A binder for this site had to satisfy two kinds of chemistry at once. The target, a bacterial putative Se/S carrier protein-like domain-containing protein, presented acidic side chains, which are costly to strip of water, beside small nonpolar ones, which are more easily buried. These lay mostly on helices, with a short stretch of loop alongside. All structures and outcomes here were computed, so statements about binding are predictions with no measured affinity behind them.

The target sequence was: MLYYLIICRSLTYAQRTAAALGRAGITAHIFRTPRQIAGEGCSHCVKIRQHDLEDALAVLHQVGLPPKRVFLADNGGGYEEVRL

The starting binder, a nanobody, was: QVQLVESGGALVQPGGSLRLSCAASGFTSRNKIMRWYRQAPGKEREWVAGINVLTGSTSYEDSVEGRFTISRDDARNTVYLQMNSLKPEDTAVYYCAAIDLADIDNVYQYWGQGTQVTVSS

Here is the predicted structure of the unmutated complex.
Amino acid sequence: MLYYLIICRSLTYAQRTAAALGRAGITAHIFRTPRQIAGEGCSHCVKIRQHDLEDALAVLHQVGLPPKRVFLADNGGGYEEVRL
Amino acid sequence: QVQLVESGGALVQPGGSLRLSCAASGFTSRNKIMRWYRQAPGKEREWVAGINVLTGSTSYEDSVEGRFTISRDDARNTVYLQMNSLKPEDTAVYYCAAIDLADIDNVYQYWGQGTQVTVSS
């Protein structure tokens, strides 16, 4: 199963991101960023369904929360950074 | 005021087809996302398909891909869900929803009233 992770610089940023997506009806859950892809100061991420990426990016850009880093992930622990 | 009105729900036999319509009014621009959701009895509402009205980009939930097609009629400000090869597990209330990307302050999802689709022998 494939999904996307939106990397957030803080829990607060992740909460704002997830709330904005939730208001737009996009399922979003906050997780701690996997160690394989964690950068400095990037402790939390927002998980969204594979089919939601285009819509989620559109929503987040409109509300002033554009993501800087997004990863495609699978259940087997594979991660690939998406070129935004 | 923003309004979404679904129509086209019916009782059909397995293998049959239906076309659902969602007429949208009260939006100030075409910059919006239109979605179909469904809710079977005792289950949570689930996303089915979506279309970005401005770009025409479409997407589908895995279980309906290849059977359902979302499309738009810009002149009528209406989106459609063509449902083919219907199965009993497609039985649900189908809801149209819209995300207004032109709203500067907040981006909300708006809902229609729902239309019942029943697939039964």
């Amino acid at each position: 199963m494939l999904y996307y992770l939106i990397i957030c610089r803080s829990l607060t940023y992740a909460q704002r991101t997830a709330a904005a997506l939730g208001r737009a009806g996009i399922t979003a859950h906050i997780f701690r960023t996997p160690r394989q892809i964690a950068g400095e100061g990037c402790s939390h991420c927002v998980k969204i369904r594979q089919h939601d990426l285009e819509d989620a990016l559109a929503v987040l850009h409109q509300v002033g929360l554009p993501p800087k880093r997004v990863f495609l992930a699978d259940n087997g622990g594979g991660y690939e950074e998406v070129r935004l | 005021q923003v309004q979404l009105v679904e129509s086209g729900g019916a009782l059909v036999q397995p293998g049959g087809s239906l076309r659902l319509s969602c007429a949208a009014s009260g939006f100030t621009s075409r910059n919006k996302i239109m979605r179909w959701y469904r809710q079977a009895p005792g289950k949570e509402r689930e996303w089915v398909a979506g279309i970005n009205v401005l770009t025409g980009s479409t997407s589908y939930e895995d279980s309906v891909e290849g059977r359902f097609t979302i499309s738009r009629d810009d002149a009528r400000n209406t989106v459609y869900l063509q449902m083919n090869s219907l199965k009993p597990e497609d039985t649900a209330v189908y809801y149209c929803a819209a995300i207004d990307l032109a709203d500067i302050d907040n981006v909300y999802q708006y809902w229609g009233q729902g239309t019942q689709v029943t697939v039964s022998s």

Residues are numbered sequentially along each chain, without an antibody scheme. At the start, the nanobody's CDR1 and CDR2 regions faced the target's acidic D52, E54 and D55. Its CDR3 loop covered target R23 to G25 and the helical surface formed by A58, V59, Q62 and V63. Every mutation was made in the binder, and each round was built on and compared with the best design so far.

Round 1 changed I to P at position 104, in CDR3, and the variant was far less likely to bind, by the model. The isoleucine had only grazed target Q62, yet with proline no reliable complex was predicted. So small a contact explained little, though proline's restricted backbone may have suited this version of the loop poorly.

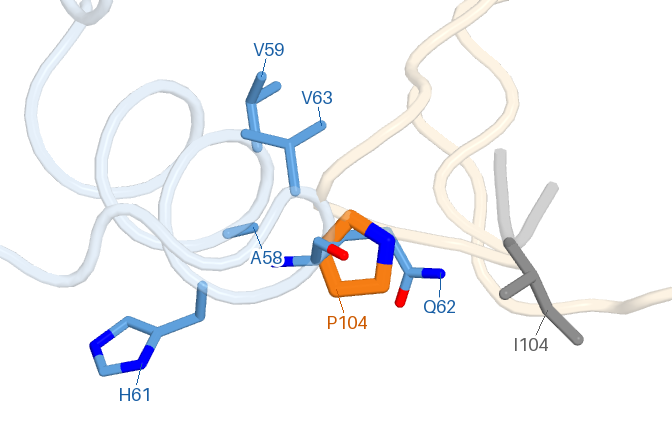
I to P at position 104 is overlaid on the earlier pose near target Q62, with the old side chain gray, the new one orange and target residues blue. Dashes in these pictures mark polar contacts in a single prediction; the description keeps to bonds found in a majority of the models.

Round 2 tried I to E at position 33, in CDR1, which made predicted binding much less likely. I33 had rested against target D55, and the variant could not be placed with confidence. Glutamate would have set one negative charge beside another, so repulsion was a plausible cause.

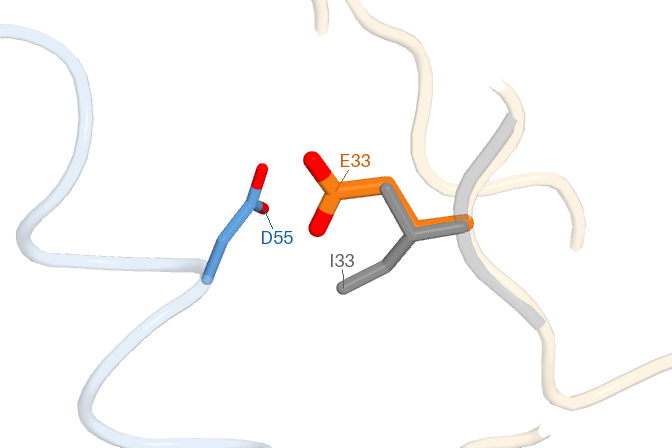
I to E at position 33 is overlaid on the earlier pose beside target D55.

Round 3 changed Y to F at position 108, in CDR3, and the model judged the result more likely to bind. Both rings lay against target R23, while the binder's framework residue Y37 lost its hydrogen bond to the backbone of target G25. These contacts did not explain why removing a hydroxyl helped. F108 was carried forward.

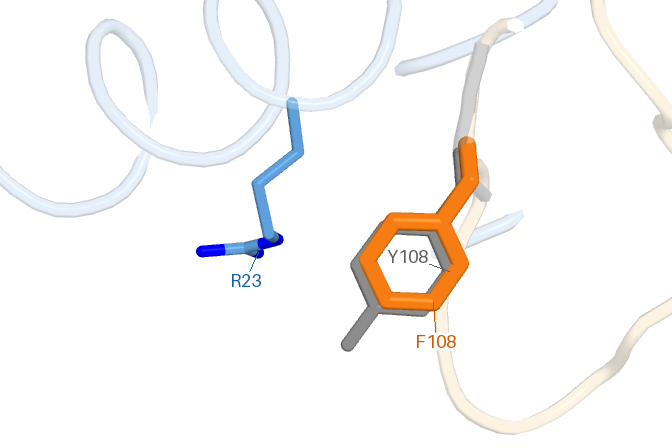
Y to F at position 108 is shown with target R23.

In round 4, A to L at position 102 left the nanobody far less likely to bind, by the model. This CDR3 alanine had made only glancing contact with target Q62, and the leucine variant had no dependable placement. The larger side chain may have crowded the loop or its approach to the helix. Alanine stayed.

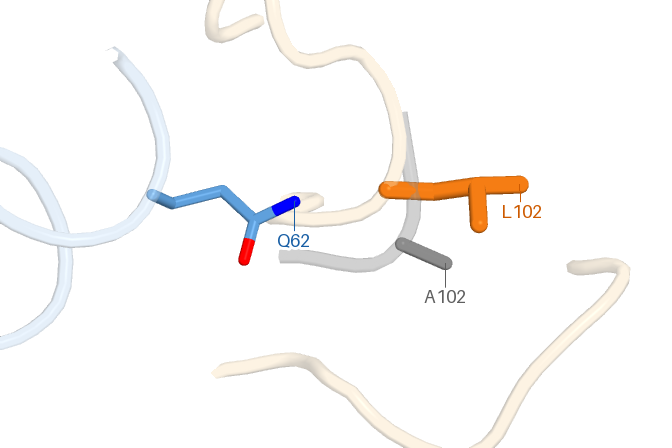
A to L at position 102 is shown near target Q62.

Round 5 combined S to Y at position 57, in CDR2, with I to V at position 99, in CDR3, and binding was predicted to be more likely. The serine's hydrogen bond to target E54 gave way to tyrosine packing against that residue, while the smaller valine still touched target A24. Binder R35 gained a hydrogen bond to the backbone of target A24 and lost its salt bridge to D52. This round alone could not divide the credit, and both mutations entered the best design so far.

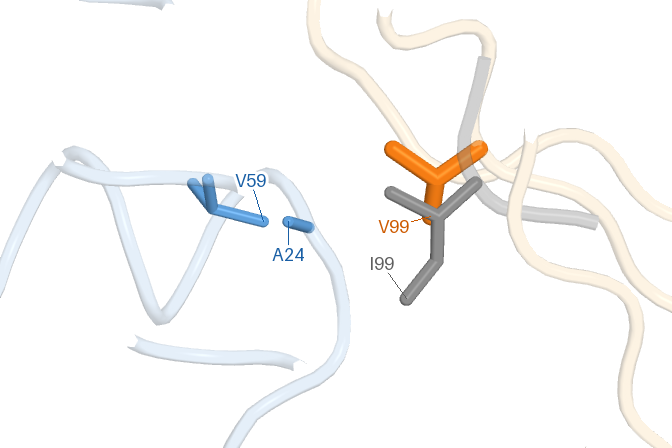
I to V at position 99 is shown with target A24 and V59.

Round 6 changed V to I at position 99, giving a design that the model found less likely to bind. Isoleucine still met target A24, and binder V107 now did too. Binder R35 traded its bond to the target A24 backbone for the D52 salt bridge, and binder F108 lost contact with target R23. Valine was therefore useful in this background, perhaps through how it let its neighbors settle, and it was kept.

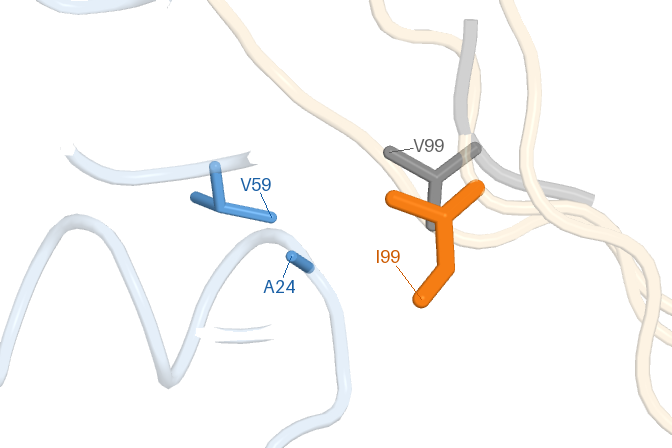
V to I at position 99 is shown with target A24 and V59.

Round 7 paired R to K at position 35, in CDR1, with F to W at position 108, and the pair lowered the predicted likelihood of binding. Lysine kept the hydrogen bond to the target A24 backbone but lacked the salt bridge to D55, while tryptophan still leaned on target R23. Arginine's broad charged group may span partners that lysine cannot, although the bulkier ring could also have been responsible. Neither was kept.

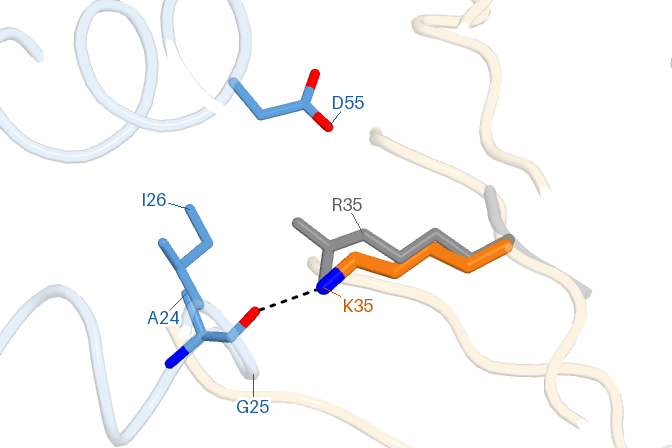
R to K at position 35 is shown with target A24, G25, I26 and D55.

Round 8 made two CDR3 mutations, L to Q at position 101 and Q to Y at position 109, and the design was far less likely to bind, by the model. L101 had covered target A58 and V59 and made a backbone hydrogen bond to Q62. Q109 had lain over target A24 and G25, bonded backbone to backbone with R23. No trustworthy complex emerged, and either the lost nonpolar surface or the added bulk could have been the cause.

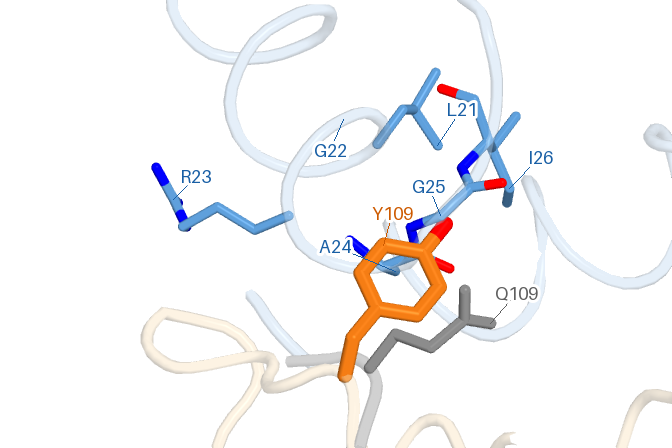
Q to Y at position 109 is overlaid on the earlier pose near target R23, A24 and G25.

Round 9 tested Q to Y at position 109 alone, and predicted binding was again much less likely. The model found no convincing arrangement, suggesting that a large rigid ring did not fit where glutamine had hugged target R23 to G25. Tyrosine was thus enough to account for the previous result, leaving the effect of glutamine at position 101 unknown.

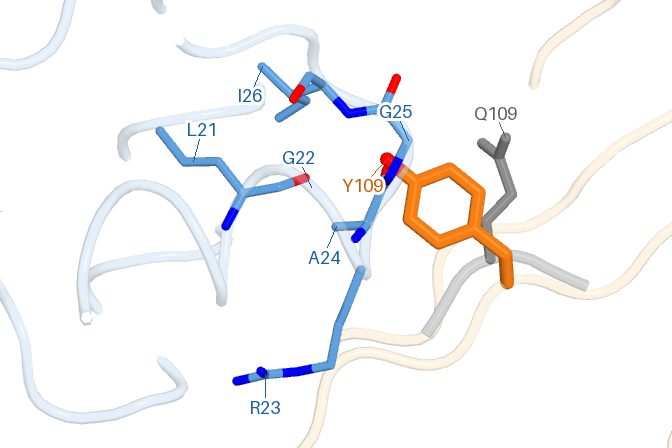
Q to Y at position 109 is overlaid on the earlier pose along target L21 to I26.

Round 10 joined S to H at position 59, in CDR2, with Q to L at position 109, and the model rated the variant less likely to bind. The serine had only brushed target H51, whereas histidine hydrogen-bonded to that residue's backbone and to target D55. Leucine preserved the backbone bond with target R23 and the contact with A24, but let go of G25. Binder R35 moved its hydrogen bond from the backbone of target A24 to that of G25 and regained D52. The added polar contacts did not bring a better prediction, and both mutations were dropped.

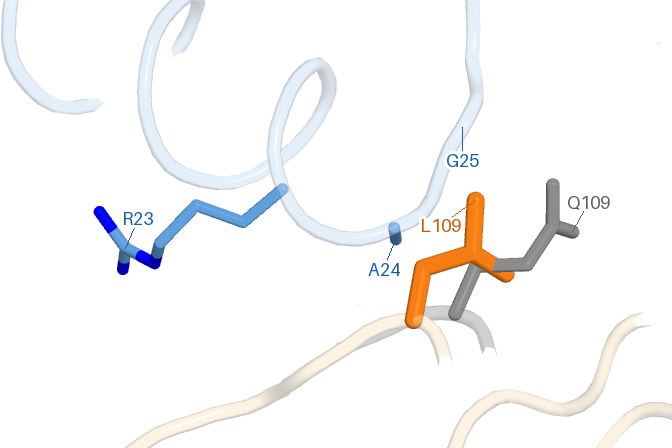
Q to L at position 109 is shown with target R23, A24 and G25.

After I to T at position 104 in round 11, the nanobody was about as likely to bind as before, by the model. Threonine skimmed target Q62 just as isoleucine had, suggesting that a large nonpolar side chain contributed little here. The best design so far retained isoleucine.

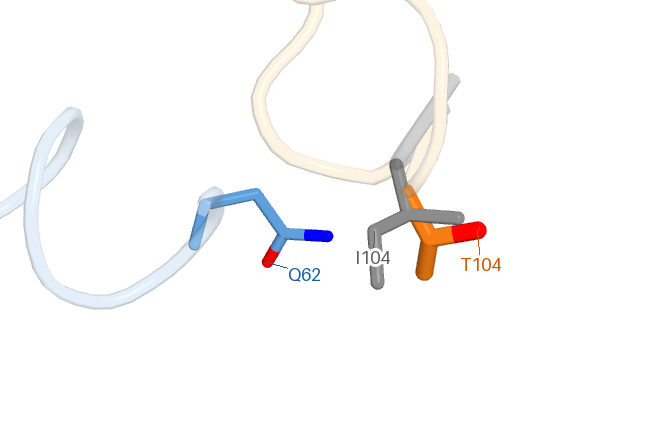
I to T at position 104 is shown near target Q62.

Round 12 introduced Y to R at position 57 and F to Q at position 108, leaving the predicted likelihood of binding essentially unchanged. Arginine stayed against target E54 and added a salt bridge to D55, while glutamine maintained contact with target R23. Binder L101 exchanged its backbone hydrogen bond to target Q62 for a packing contact. Either both positions were tolerant or opposing effects cancelled, and neither mutation was adopted.

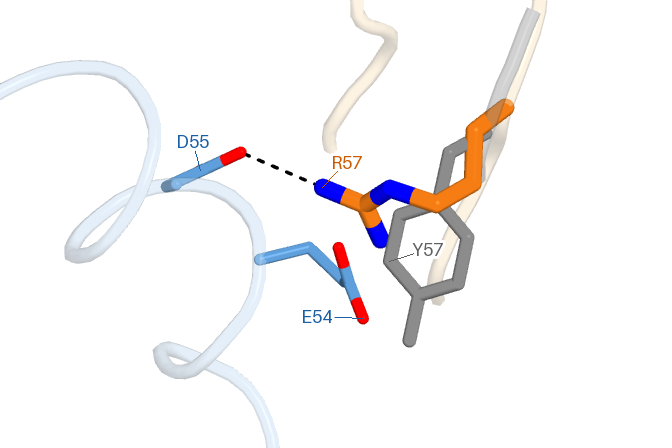
Y to R at position 57 is shown with target E54 and D55.

Round 13 changed I to P at position 104, and the design was more likely to bind, by the model. Proline settled against target Q62, which isoleucine had scarcely reached, and it was carried forward. The same mutation had fared very badly in round 1, but the binder had since acquired Y57, V99 and F108. A rigid residue may help only when the surrounding sequence favors a loop shape that accommodates it.

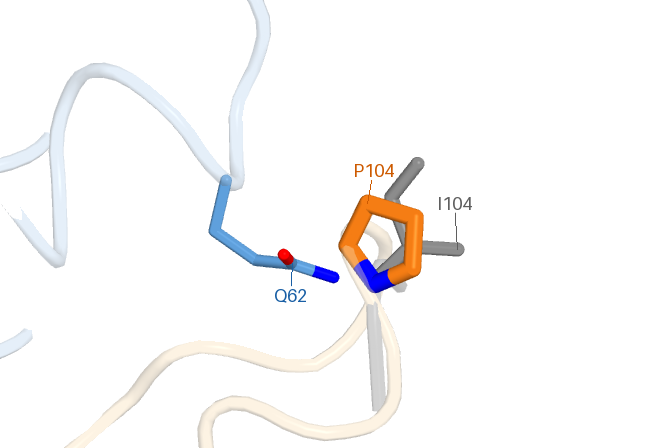
I to P at position 104 is shown with target Q62.

Round 14 combined L to S at position 101 with D to N at position 103, both in CDR3, and the model considered binding far less likely. No credible placement remained. L101 had engaged target A58, V59 and Q62, whereas D103 by then hardly reached Q62. Loss of leucine's nonpolar cover was the more plausible cause, though the mutations were not separated. Both were discarded.

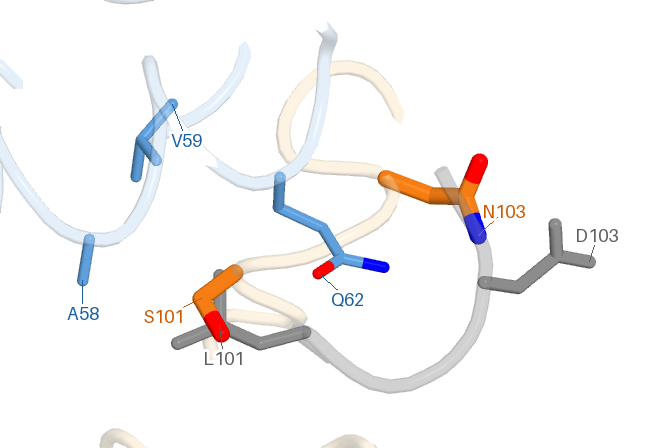
L to S at position 101 and D to N at position 103 are overlaid on the earlier pose near target A58, V59 and Q62.

Round 15 brought together V to I at position 99 and F to R at position 108, making predicted binding more likely. Isoleucine held the contact with target A24, while arginine only brushed target R23 and A24. Binder R35 recovered the salt bridge to target D52 at the expense of its bond to the A24 backbone, and binder L101 shifted its packing from target A58 to Q62. Since isoleucine had hurt in round 6, either R108 outweighed it or the new surroundings, including P104, changed its effect. The contacts did not settle which, and both mutations were kept.

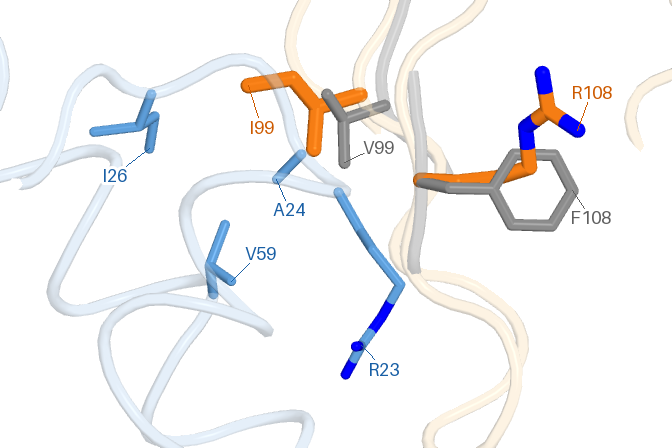
V to I at position 99 and F to R at position 108 are shown with target R23, A24, I26 and V59.

With R to E at position 35 in round 16, the nanobody was far less likely to bind, by the model. Arginine had formed salt bridges with target D52 and D55, and the variant could not be positioned reliably. Reversing the charge presumably turned attraction into repulsion, so arginine stayed.

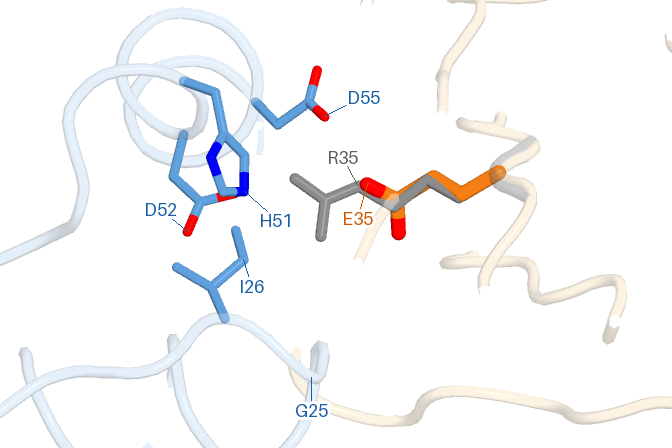
R to E at position 35 is overlaid on the earlier pose near target D52 and D55.

Round 17 changed V to E at position 107 and Q to L at position 109, both in CDR3, and binding became much less likely in the prediction. V107 had nestled among target V59, Q62 and V63. The nanobody now sat differently, with E107 just grazing target L2, Q50 and H51, and L109 holding no stable contact in place of glutamine's with target R23 to G25. Leucine had remained at the site in round 10, so a charge facing the target's valines was the stronger suspect. Neither mutation was kept.

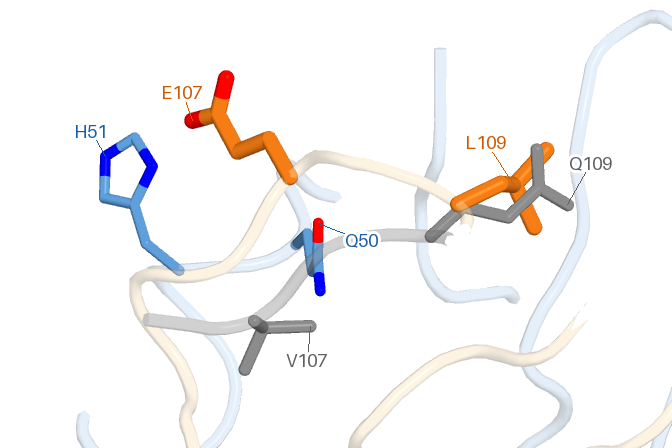
V to E at position 107 and Q to L at position 109 are shown near target Q50 and H51, with the old binder overlaid on the new pose.

The best design overall came from round 15 and was far more likely to bind than the start, by the model. It differed by S to Y at position 57, I to P at position 104 and Y to R at position 108, with position 99 back at isoleucine. Its interface was predicted with confidence.

Its sequence was: QVQLVESGGALVQPGGSLRLSCAASGFTSRNKIMRWYRQAPGKEREWVAGINVLTGYTSYEDSVEGRFTISRDDARNTVYLQMNSLKPEDTAVYYCAAIDLADPDNVRQYWGQGTQVTVSS

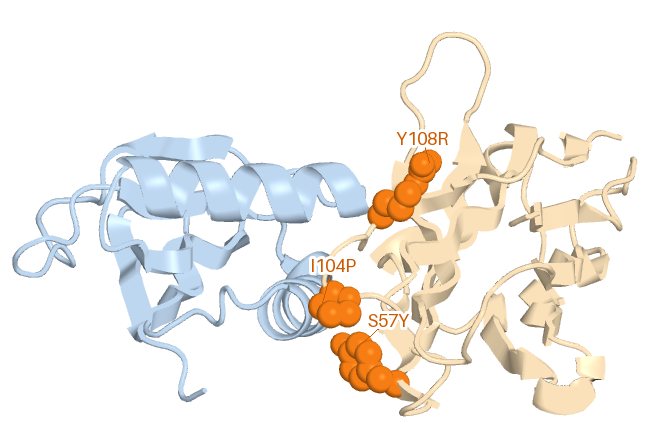
The whole final complex is shown with the target pale blue, the binder pale orange and the side chains that differ from the start as orange spheres.

Against the target's acidic patch, the predictions favored arginine at binder position 35, paired with target D52 and D55. Around it, the binder's uncharged I33, W47 and Y57 rested on target D55, H51 and E54, respectively. Over target V59, Q62 and V63, they favored the binder's nonpolar L101 and V107, with a small alanine at 102 and, in a compatible background, proline at 104. Along target R23 to G25, they favored glutamine at binder position 109 and valine or isoleucine at 99, depending on the rest of the sequence. Position 108 accepted quite different side chains.

The predictions argued most clearly against acidic residues at binder positions 33 and 35, leucine at 102 and tyrosine at 109. Paired mutations also cast doubt on lysine at 35, polar residues at 101 and a negative charge at 107. Overall, they favored a binder that met the target's acids with arginine, covered its nonpolar helical surface and fitted closely along its backbone.